Mutating an antibody Fv against a Bifidobacterium XRE family transcriptional regulator

The target was this XRE family regulator sequence: MAYQMVFKDGFLDRARRMSGLKSDAAFAGAIGVSESVLSKAKKTGICTPGMVVGLHLAFGFTPGEVATVGELHSDNPRPQQLLTA

The starting antibody Fv was: VH: QVQLQQSGPRLVRPSQTLSLTCAISGDSISDDDSMWSWIRQSPSRGLEWLGRTEVGGDGFNDYAVSVKSRITVNPDTSRNQFTLQLNSVTPEDTALYYCAREINLGIGPLFPLLDYWGQGTLVTVSS VL: QSALTQPASVSGSPGQSITISCTGTSSDVGRFNAVNWYQQHPDKAPKVLLYEVSKRASGVSSRFSGSKSGNTASLTISGLQAEDQADYHCSSFTSSFTWVFGGGTKLTVL

Here is the predicted structure of the unmutated complex.
């Protein structure tokens, strides 16, 4: 079993929408990452340290508000959150 | 100019579902910059944000913890309106209910605000 | 919830300045520059005065100003006028993508 840091469900979409930034290019620029880093994050759901730092500097979120631990399954390319209420 | 017009029953019996509608003019419910919220006001609790809906993308509804188990907010794009449903009401749900537009104003990474509000609907929950 | 604390009432005389406080936590007022202030006259819906702590909404007099320090935001009304008599509500964005409001402050102009 492999574990990864993953974005909380819907976090990136909510953060972009709350920011009022209308494009992925503008959102990536605001959080200080390349468009390719953002695209990979959206595609995989995997939360990298650079994404956490960027979201913190731009908006003030702490790491625990952005991400949780997810389990990577060989038959599912996207990790799932381990904790549900 | 954006206007929000509310409608729905003003008296609801305990254990029933409170249902209100907010019709939008001067804007589209599908506008990418806008989200659509319900707020209520009572003498004991003041203003209380209940939840929001958004239509764009694979948008998410967000709800206040206090009502999360009982609330649904639904958009109706064909009628340019959205609804509040609050299940299993008690007299503590008696309040003046408002709908509002939740929108980002300005440049750069900002947070939204509730800029246009409906006229309010006083809903009484009693037998 | 009334997660933010405001004084229940404040009063002042015409021409004076008054300040209304709004105290939250490190997960709302203390985290984000997303504090809004709303004015509500009797039998009317709230109307936004300030957003982003200190930015005035369109048409709002410069007599209204806002600031924040730590977990407490403040609304200051200078040159108090009779028309300022109303209820004032603060709100804050939270780290859960929700809004919380203060309990409201009734301003009386004597």
């Amino acid at each position: 079993m492999a574990y990864q840091m993953v974005f909380k469900d819907g976090f990136l979409d909510r953060a972009r929408r709350m920011s009022g930034l209308k494009s992925d290019a503008a959102f990536a620029g605001a959080i200080g990452v390349s468009e390719s880093v953002l695209s990979k994050a959206k595609k995989t759901g995997i939360c990298t340290p650079g994404m956490v730092v960027g979201l913190h500097l731009a908006f003030g979120f702490t790491p625990g508000e952005v991400a949780t631990v997810g389990e990577l399954h060989s038959d599912n390319p996207r990790p799932q959150q381990l904790l549900t209420a | 100019q954006v206007q929000l017009q509310q409608s729905g029953p003003r008296l609801v019996r305990p254990s029933q579902t409170l249902s209100l509608t907010c019709a939008i003019s001067g804007d589209s419910i599908s506008d990418d910059d806008s989200m659509w919220s319900w707020i209520r006001q009572s003498p004991s609790r003041g203003l209380e944000w209940l939840g929001r809906t958004e239509v764009g993308g694979d948008g998410f509804n967000d709800y206040a913890v206090s009502v999360k188990s009982r609330i649904t907010v639904n958009p109706d794009t064909s009628r340019n309106q959205f609804t509040l449903q609050l299940n299993s009401v008690t007299p503590e749900d008696t309040a003046l209910y408002y709908c509002a537009r939740e929108i980002n104003l300005g440049i750069g990474p900002l947070f939204p605000l509730l800029d246009y509000w409906g006229q309010g609907t006083l809903v009484t929950v009693s037998s | 919830q009334s997660a933010l604390t405001q004084p229940a009432s404040v009063s002042g005389s015409p021409g004076q300045s008054i300040t209304i406080s709004c105290t939250g936590t490190s997960s709302d007022v203390g985290r984000f520059n997303a504090v809004n202030w709303y004015q509500q006259h009797p039998d009317k819906a709230p109307k936004v005065l300030l957003y982003e702590v200190s930015k005035r909404a369109s048409g709002v007099s410069s007599r209204f100003s806002g600031s924040k320090s730590g977990n407490t935001a403040s609304l200051t009304i200078s040159g108090l006028q009779a028309e300022d008599q109303a209820d004032y509500h603060c709100s804050s964005f939270t780290s859960s993508f929700t809004w919380v409001f203060g309990g409201g402050t009734k301003l009386t102009v004597l």

The site centred on a target helix carrying Phe11, Arg14, Arg17, Met18 and Ser19. Beside it lay the loop from Gly20 to Lys22 and a patch formed by Phe59, Gly60, Phe61 and Glu65. All structures and binding outcomes here were computed, not measured. Antibody residues are marked heavy-chain or light-chain and numbered sequentially along each chain, and each mutant was built on, and compared with, the best design so far.

When light-chain R31Y was introduced, the predicted complex was weaker. In CDR-L1, the arginine had rested on target Gly60 and formed a salt bridge with Glu65. The tyrosine instead hydrogen bonded to target Lys8 and the Glu65 backbone. The pose shifted, separating heavy-chain Asp33 from target Lys22 and heavy-chain Arg52 from target Met18, which may have outweighed the new bonds.

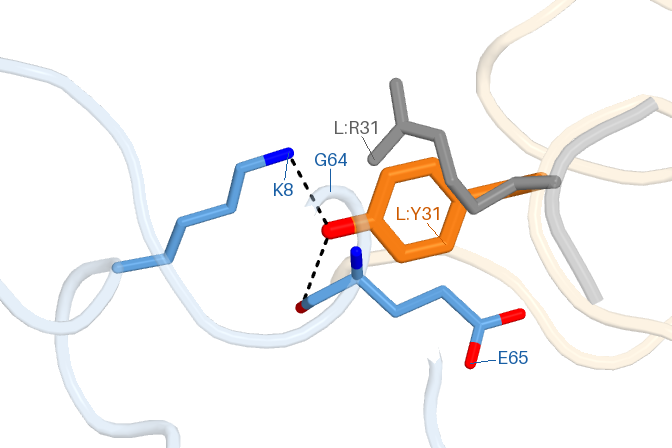
Light-chain R31Y, with the old side chain gray, the new one orange, and target Lys8, Gly64 and Glu65 blue. Only one of the repeated predictions is pictured each time, with dashes for its possible hydrogen bonds; only those that persist from model to model count as bonds in the text.

Heavy-chain D58Y and G59D with light-chain F97M left the modelled hold on the target far looser, with no reliable pose. The two CDR-H2 residues had only grazed the target, whereas light-chain Phe97 in CDR-L3 had nestled against target Phe11, Arg14, Met18 and Phe61. Losing that ring is a plausible cause, though it was not tested alone.

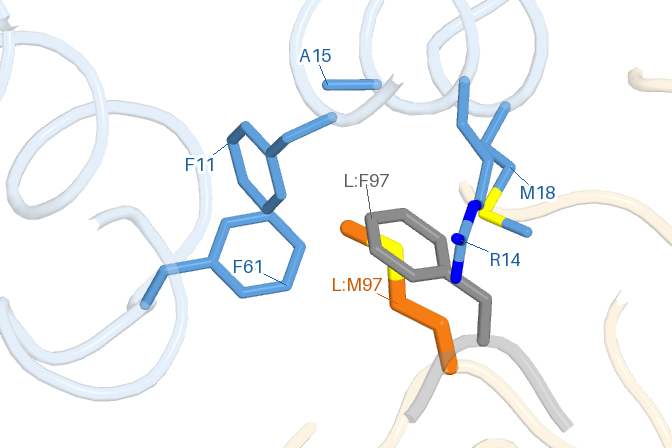
Light-chain F97M beside target Phe11, Arg14, Met18 and Phe61.

The heavy-chain N104E change in CDR-H3 hurt predicted binding badly. The asparagine had hydrogen bonded to the target's Met18 backbone and lain against Gly20, while the glutamate merely brushed Arg17. An amide can donate a hydrogen bond to a backbone carbonyl and a carboxylate cannot, which probably mattered here.

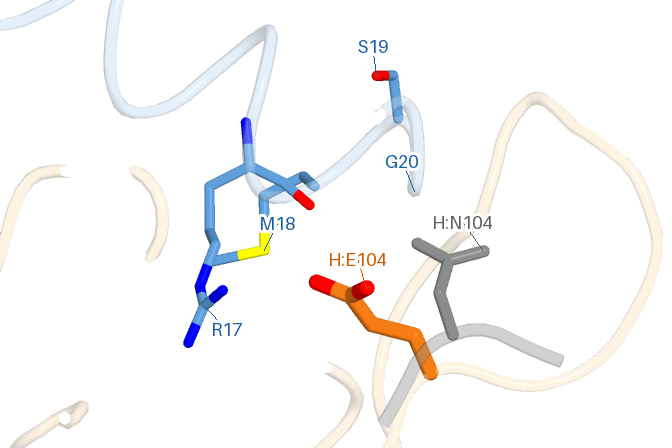
Heavy-chain N104E with target Arg17 through Gly20.

When heavy-chain E54W and G57S went in with light-chain R31Y, the computed complex was far weaker and could not be placed with confidence. Heavy-chain Gly57 had made little contact, but the other mutations removed two salt bridges, from heavy-chain Glu54 to target Arg17 and from light-chain Arg31 to target Glu65. Fitting bulky aromatics into both places may have been difficult.

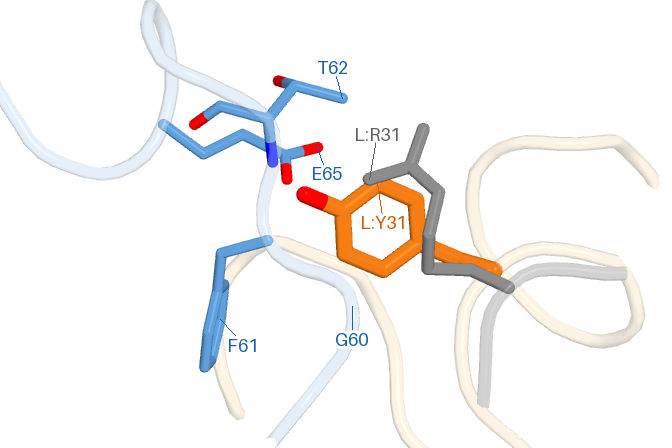
Light-chain R31Y, overlaid on the earlier pose, near target Gly60, Phe61 and Glu65.

Heavy-chain D31N, M35F and G56S left the predicted hold tighter, and all three were carried forward. In CDR-H1, the methionine had touched target Met18, and the phenylalanine covered Arg17 as well. Heavy-chain position 31 made no lasting contact either way, and the serine lost the glycine's backbone hydrogen bond to target Arg17. The ring's broader packing is an appealing explanation, but the gain belonged to the set.

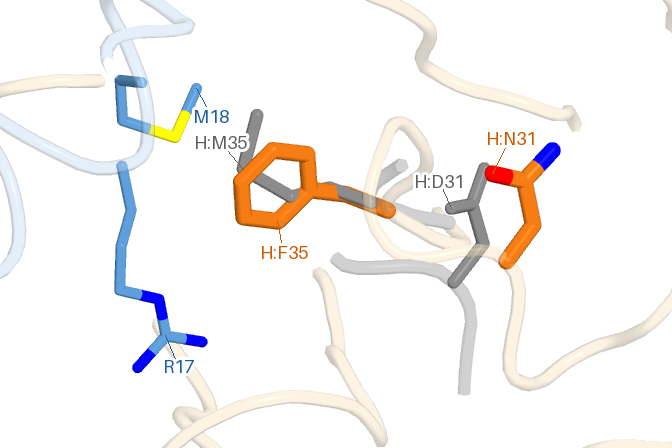
Heavy-chain M35F and D31N with target Arg17 and Met18.

Combining heavy-chain R52H and L110M with light-chain F97R hurt modelled binding severely and gave no trustworthy pose. Heavy-chain Arg52 had leaned on target Met18, while heavy-chain Leu110 was only skimming the surface. Light-chain Phe97 had occupied a largely hydrophobic patch bordered by target Arg14, likely a poor home for another positive charge, although the three effects could not be separated.

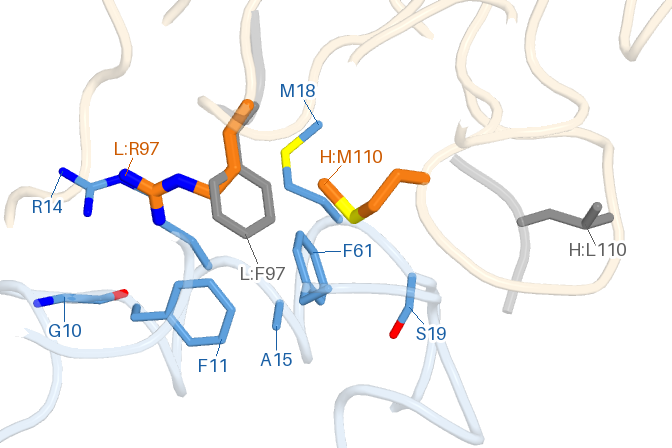
Light-chain F97R and heavy-chain L110M, overlaid on the earlier pose, with target Phe11, Arg14, Met18, Ser19 and Phe61.

With heavy-chain R52G in CDR-H2, the predicted complex was much weaker. Glycine had nothing to replace the arginine's packing against target Met18, and heavy-chain Phe35 lost that methionine too. New salt bridges to target Arg16 and Arg17 appeared elsewhere, but apparently did not make up for uncovering Met18.

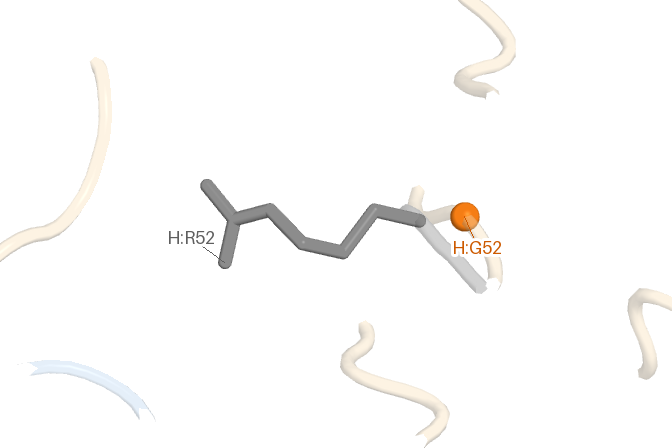
Heavy-chain R52G, with the old binder overlaid on the new pose.

Heavy-chain F111N left the computed grip tighter and was kept. This CDR-H3 phenylalanine had contacted target Met18 and Phe59, and the asparagine made no steady contact, so the benefit was probably indirect. Heavy-chain Leu110 now settled against target Met18, Ser19, Phe59 and Phe61, heavy-chain Ile107 reached target Leu21, and heavy-chain Ser56 hydrogen bonded to target Arg17. Removing the ring may have let its neighbours seat better.

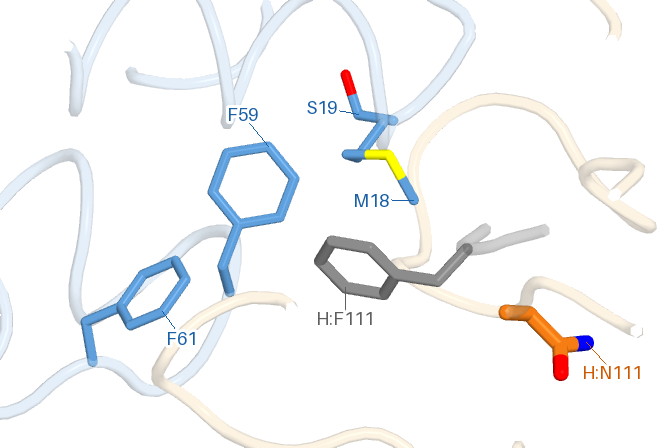
Heavy-chain F111N with target Met18, Ser19, Phe59 and Phe61.

The heavy-chain L110H change hurt predicted binding greatly. Histidine stayed against target Phe59 and Phe61 and added a hydrogen bond to the Phe59 backbone, but gave up the leucine's contacts with Met18 and Ser19. A polar ring seemed a poor substitute for an aliphatic side chain spanning the helix and the aromatic patch.

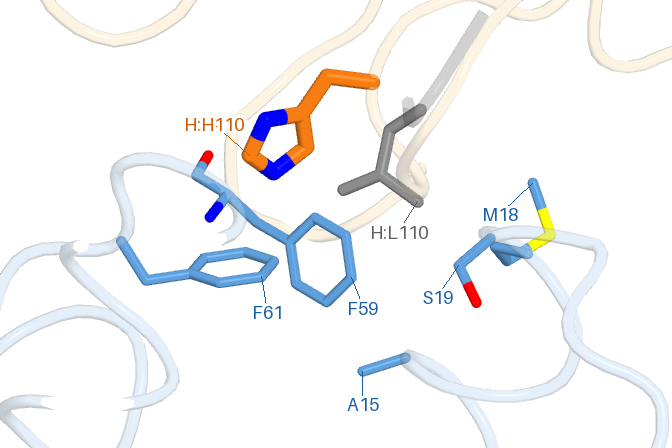
Heavy-chain L110H among target Met18, Ser19, Phe59 and Phe61.

When heavy-chain F35T and E54Y were introduced with light-chain S95W, the modelled complex was weaker. Threonine lost the phenylalanine's packing on target Arg17 and Met18. Tyrosine lay along target Arg14, Arg17 and Met18 and made a backbone hydrogen bond, but lacked the glutamate's salt bridge to Arg17. Tryptophan still touched target Phe61 and Glu65, without the serine's hydrogen bond to the latter. Added bulk apparently failed to repay these losses.

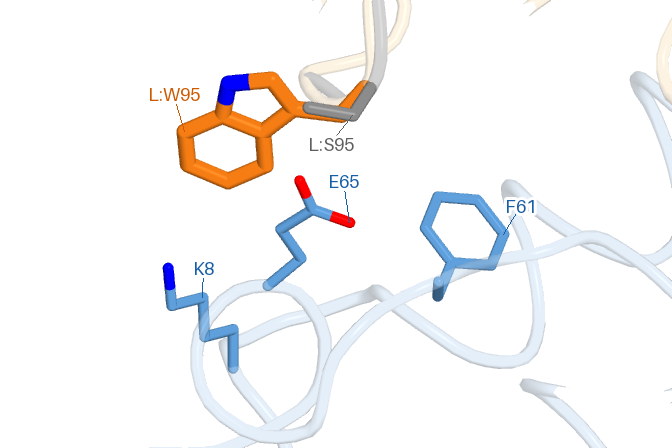
Light-chain S95W with target Lys8, Phe61 and Glu65.

Heavy-chain R52V left the predicted hold far looser. Valine touched target Arg17 instead of Met18, and heavy-chain Glu54 moved its salt bridge from target Arg17 to Arg16. As with glycine here, heavy-chain Phe35 came away from target Met18, suggesting that the long arginine both covered the methionine and kept its neighbours in place.

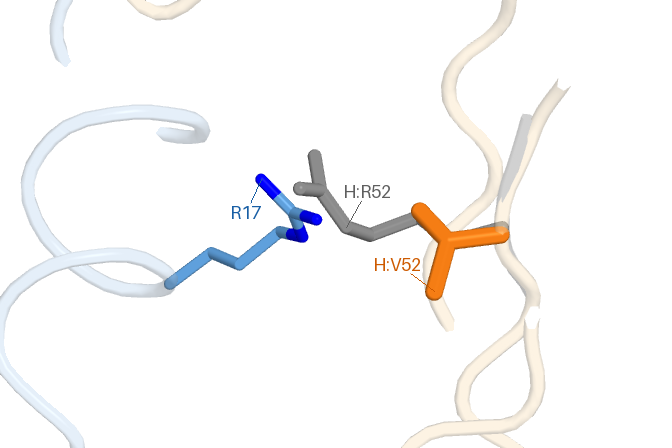
Heavy-chain R52V beside target Arg17, with the old binder overlaid on the new pose.

Heavy-chain D32S and P109K with light-chain R31L helped predicted binding, making this mutant the best design so far. The serine gained a backbone hydrogen bond to target Lys22, while the lysine, like the proline before it, hardly met the target. The leucine traded the arginine's polar bonds to target Gly60 and Glu65 for packing on Gly60 and Phe61. Light-chain Phe32 also regained target Phe61, though light-chain Ser95 lost its hydrogen bond to target Glu65. Compact hydrophobic cover may suit this patch, but no mutation was isolated.

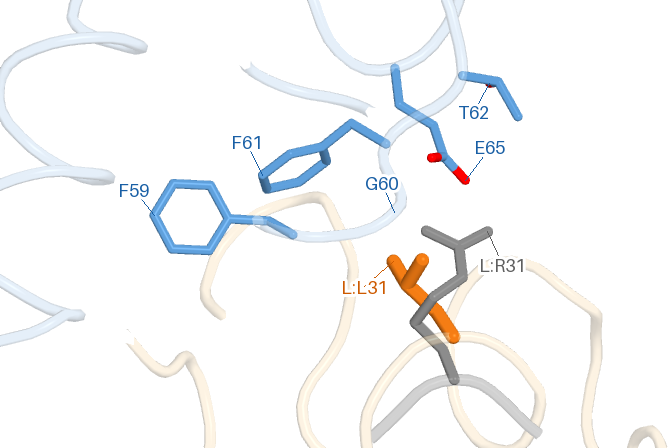
Light-chain R31L with target Phe59, Gly60, Phe61 and Glu65.

When heavy-chain E102I, K109N and P112K were introduced, the computed complex was weaker. The first two positions had little contact before or after. Lysine retained the proline's packing on target Met18 and hydrogen bonded to its backbone, but heavy-chain Asn104 lost its own bond there, and heavy-chain Phe35 left target Arg17. The new donor may simply have displaced an existing one.

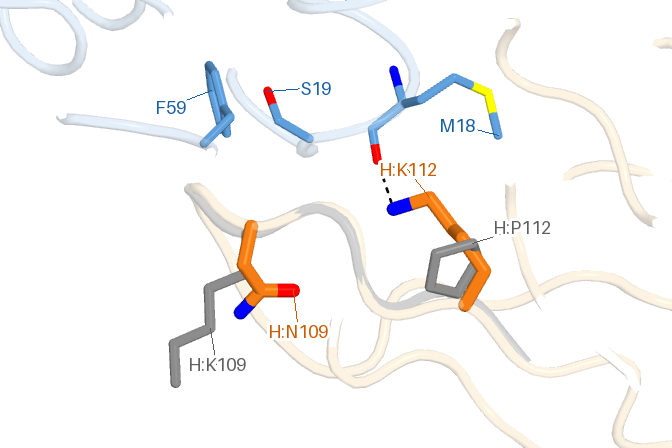
Heavy-chain P112K and K109N with target Met18, Ser19 and Phe59.

Heavy-chain F60Y left the modelled hold about as it was and was not kept. Both rings lay against target Arg14 and Arg17, and tyrosine added a hydrogen bond to Arg14. Heavy-chain Lys68 also came near that arginine, so repulsion may have offset any gain.

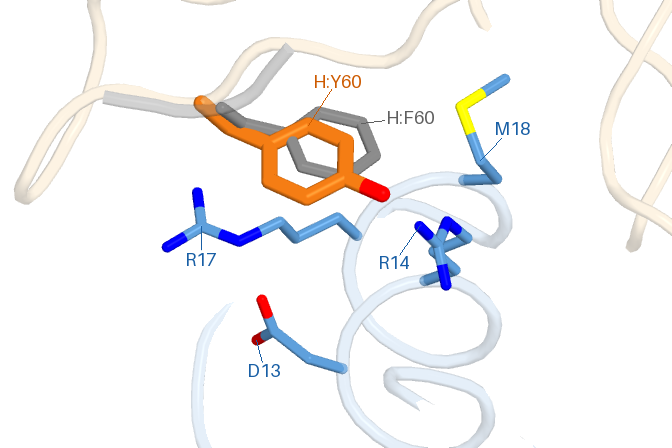
Heavy-chain F60Y with target Asp13, Arg14, Arg17 and Met18.

The heavy-chain S32N change was roughly neutral for predicted binding, and serine stayed. Both residues made a backbone hydrogen bond to target Lys22, which probably depended little on the side chain.

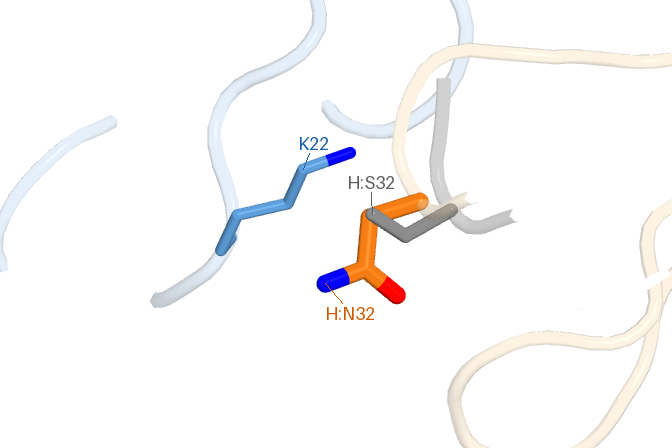
Heavy-chain S32N beside target Lys22.

When heavy-chain S32D, F35M and K109P restored three starting residues, the computed complex was far weaker. Aspartate kept the backbone bond to target Lys22, and proline, like lysine, only grazed the surface. Methionine held target Met18 but lost Arg17, while heavy-chain Asn104 and Pro112 both lost their contacts with target Met18. This fitted a role for the phenylalanine ring, though again it was not changed alone.

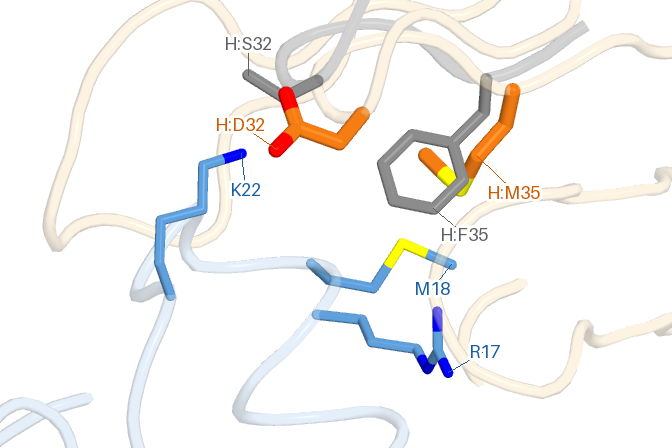
Heavy-chain F35M and S32D with target Arg17, Met18 and Lys22.

The best design overall carried heavy-chain D31N, D32S, M35F, G56S, P109K and F111N with light-chain R31L. It was predicted to bind far better than the starting Fv, and its interface was modelled with confidence.

Its sequence was: VH: QVQLQQSGPRLVRPSQTLSLTCAISGDSISNSDSFWSWIRQSPSRGLEWLGRTEVSGDGFNDYAVSVKSRITVNPDTSRNQFTLQLNSVTPEDTALYYCAREINLGIGKLNPLLDYWGQGTLVTVSS VL: QSALTQPASVSGSPGQSITISCTGTSSDVGLFNAVNWYQQHPDKAPKVLLYEVSKRASGVSSRFSGSKSGNTASLTISGLQAEDQADYHCSSFTSSFTWVFGGGTKLTVL

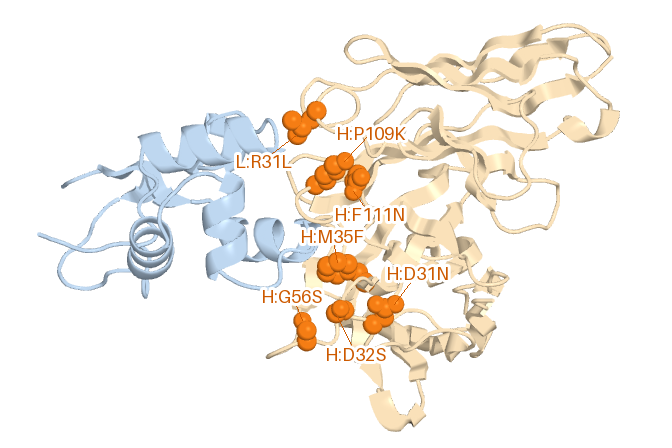
The final complex, with the target pale blue, the binder pale orange, and side chains that differ from the start as orange spheres.

The predictions favoured a binder that enclosed target Met18, using a long arginine at heavy-chain 52, an aliphatic leucine at heavy-chain 110, and probably the rings of heavy-chain Phe35 and Pro112 and light-chain Phe93 and Phe97. Heavy-chain Asn104 supplied a neutral donor to that methionine's backbone. Around this core, acidic heavy-chain Asp33, Glu54 and Asp62 paired with target Lys22, Arg17 and Arg14 respectively, while light-chain Leu31 and Phe32 gave target Phe61 hydrophobic cover. Heavy-chain 111 did better with asparagine than phenylalanine, and heavy-chain 32 and 60 tolerated conservative swaps. The models argued against shortening heavy-chain Arg52, putting charged or polar groups into the hydrophobic core, placing an acid at heavy-chain 104, and trading salt bridges for bulky aromatics.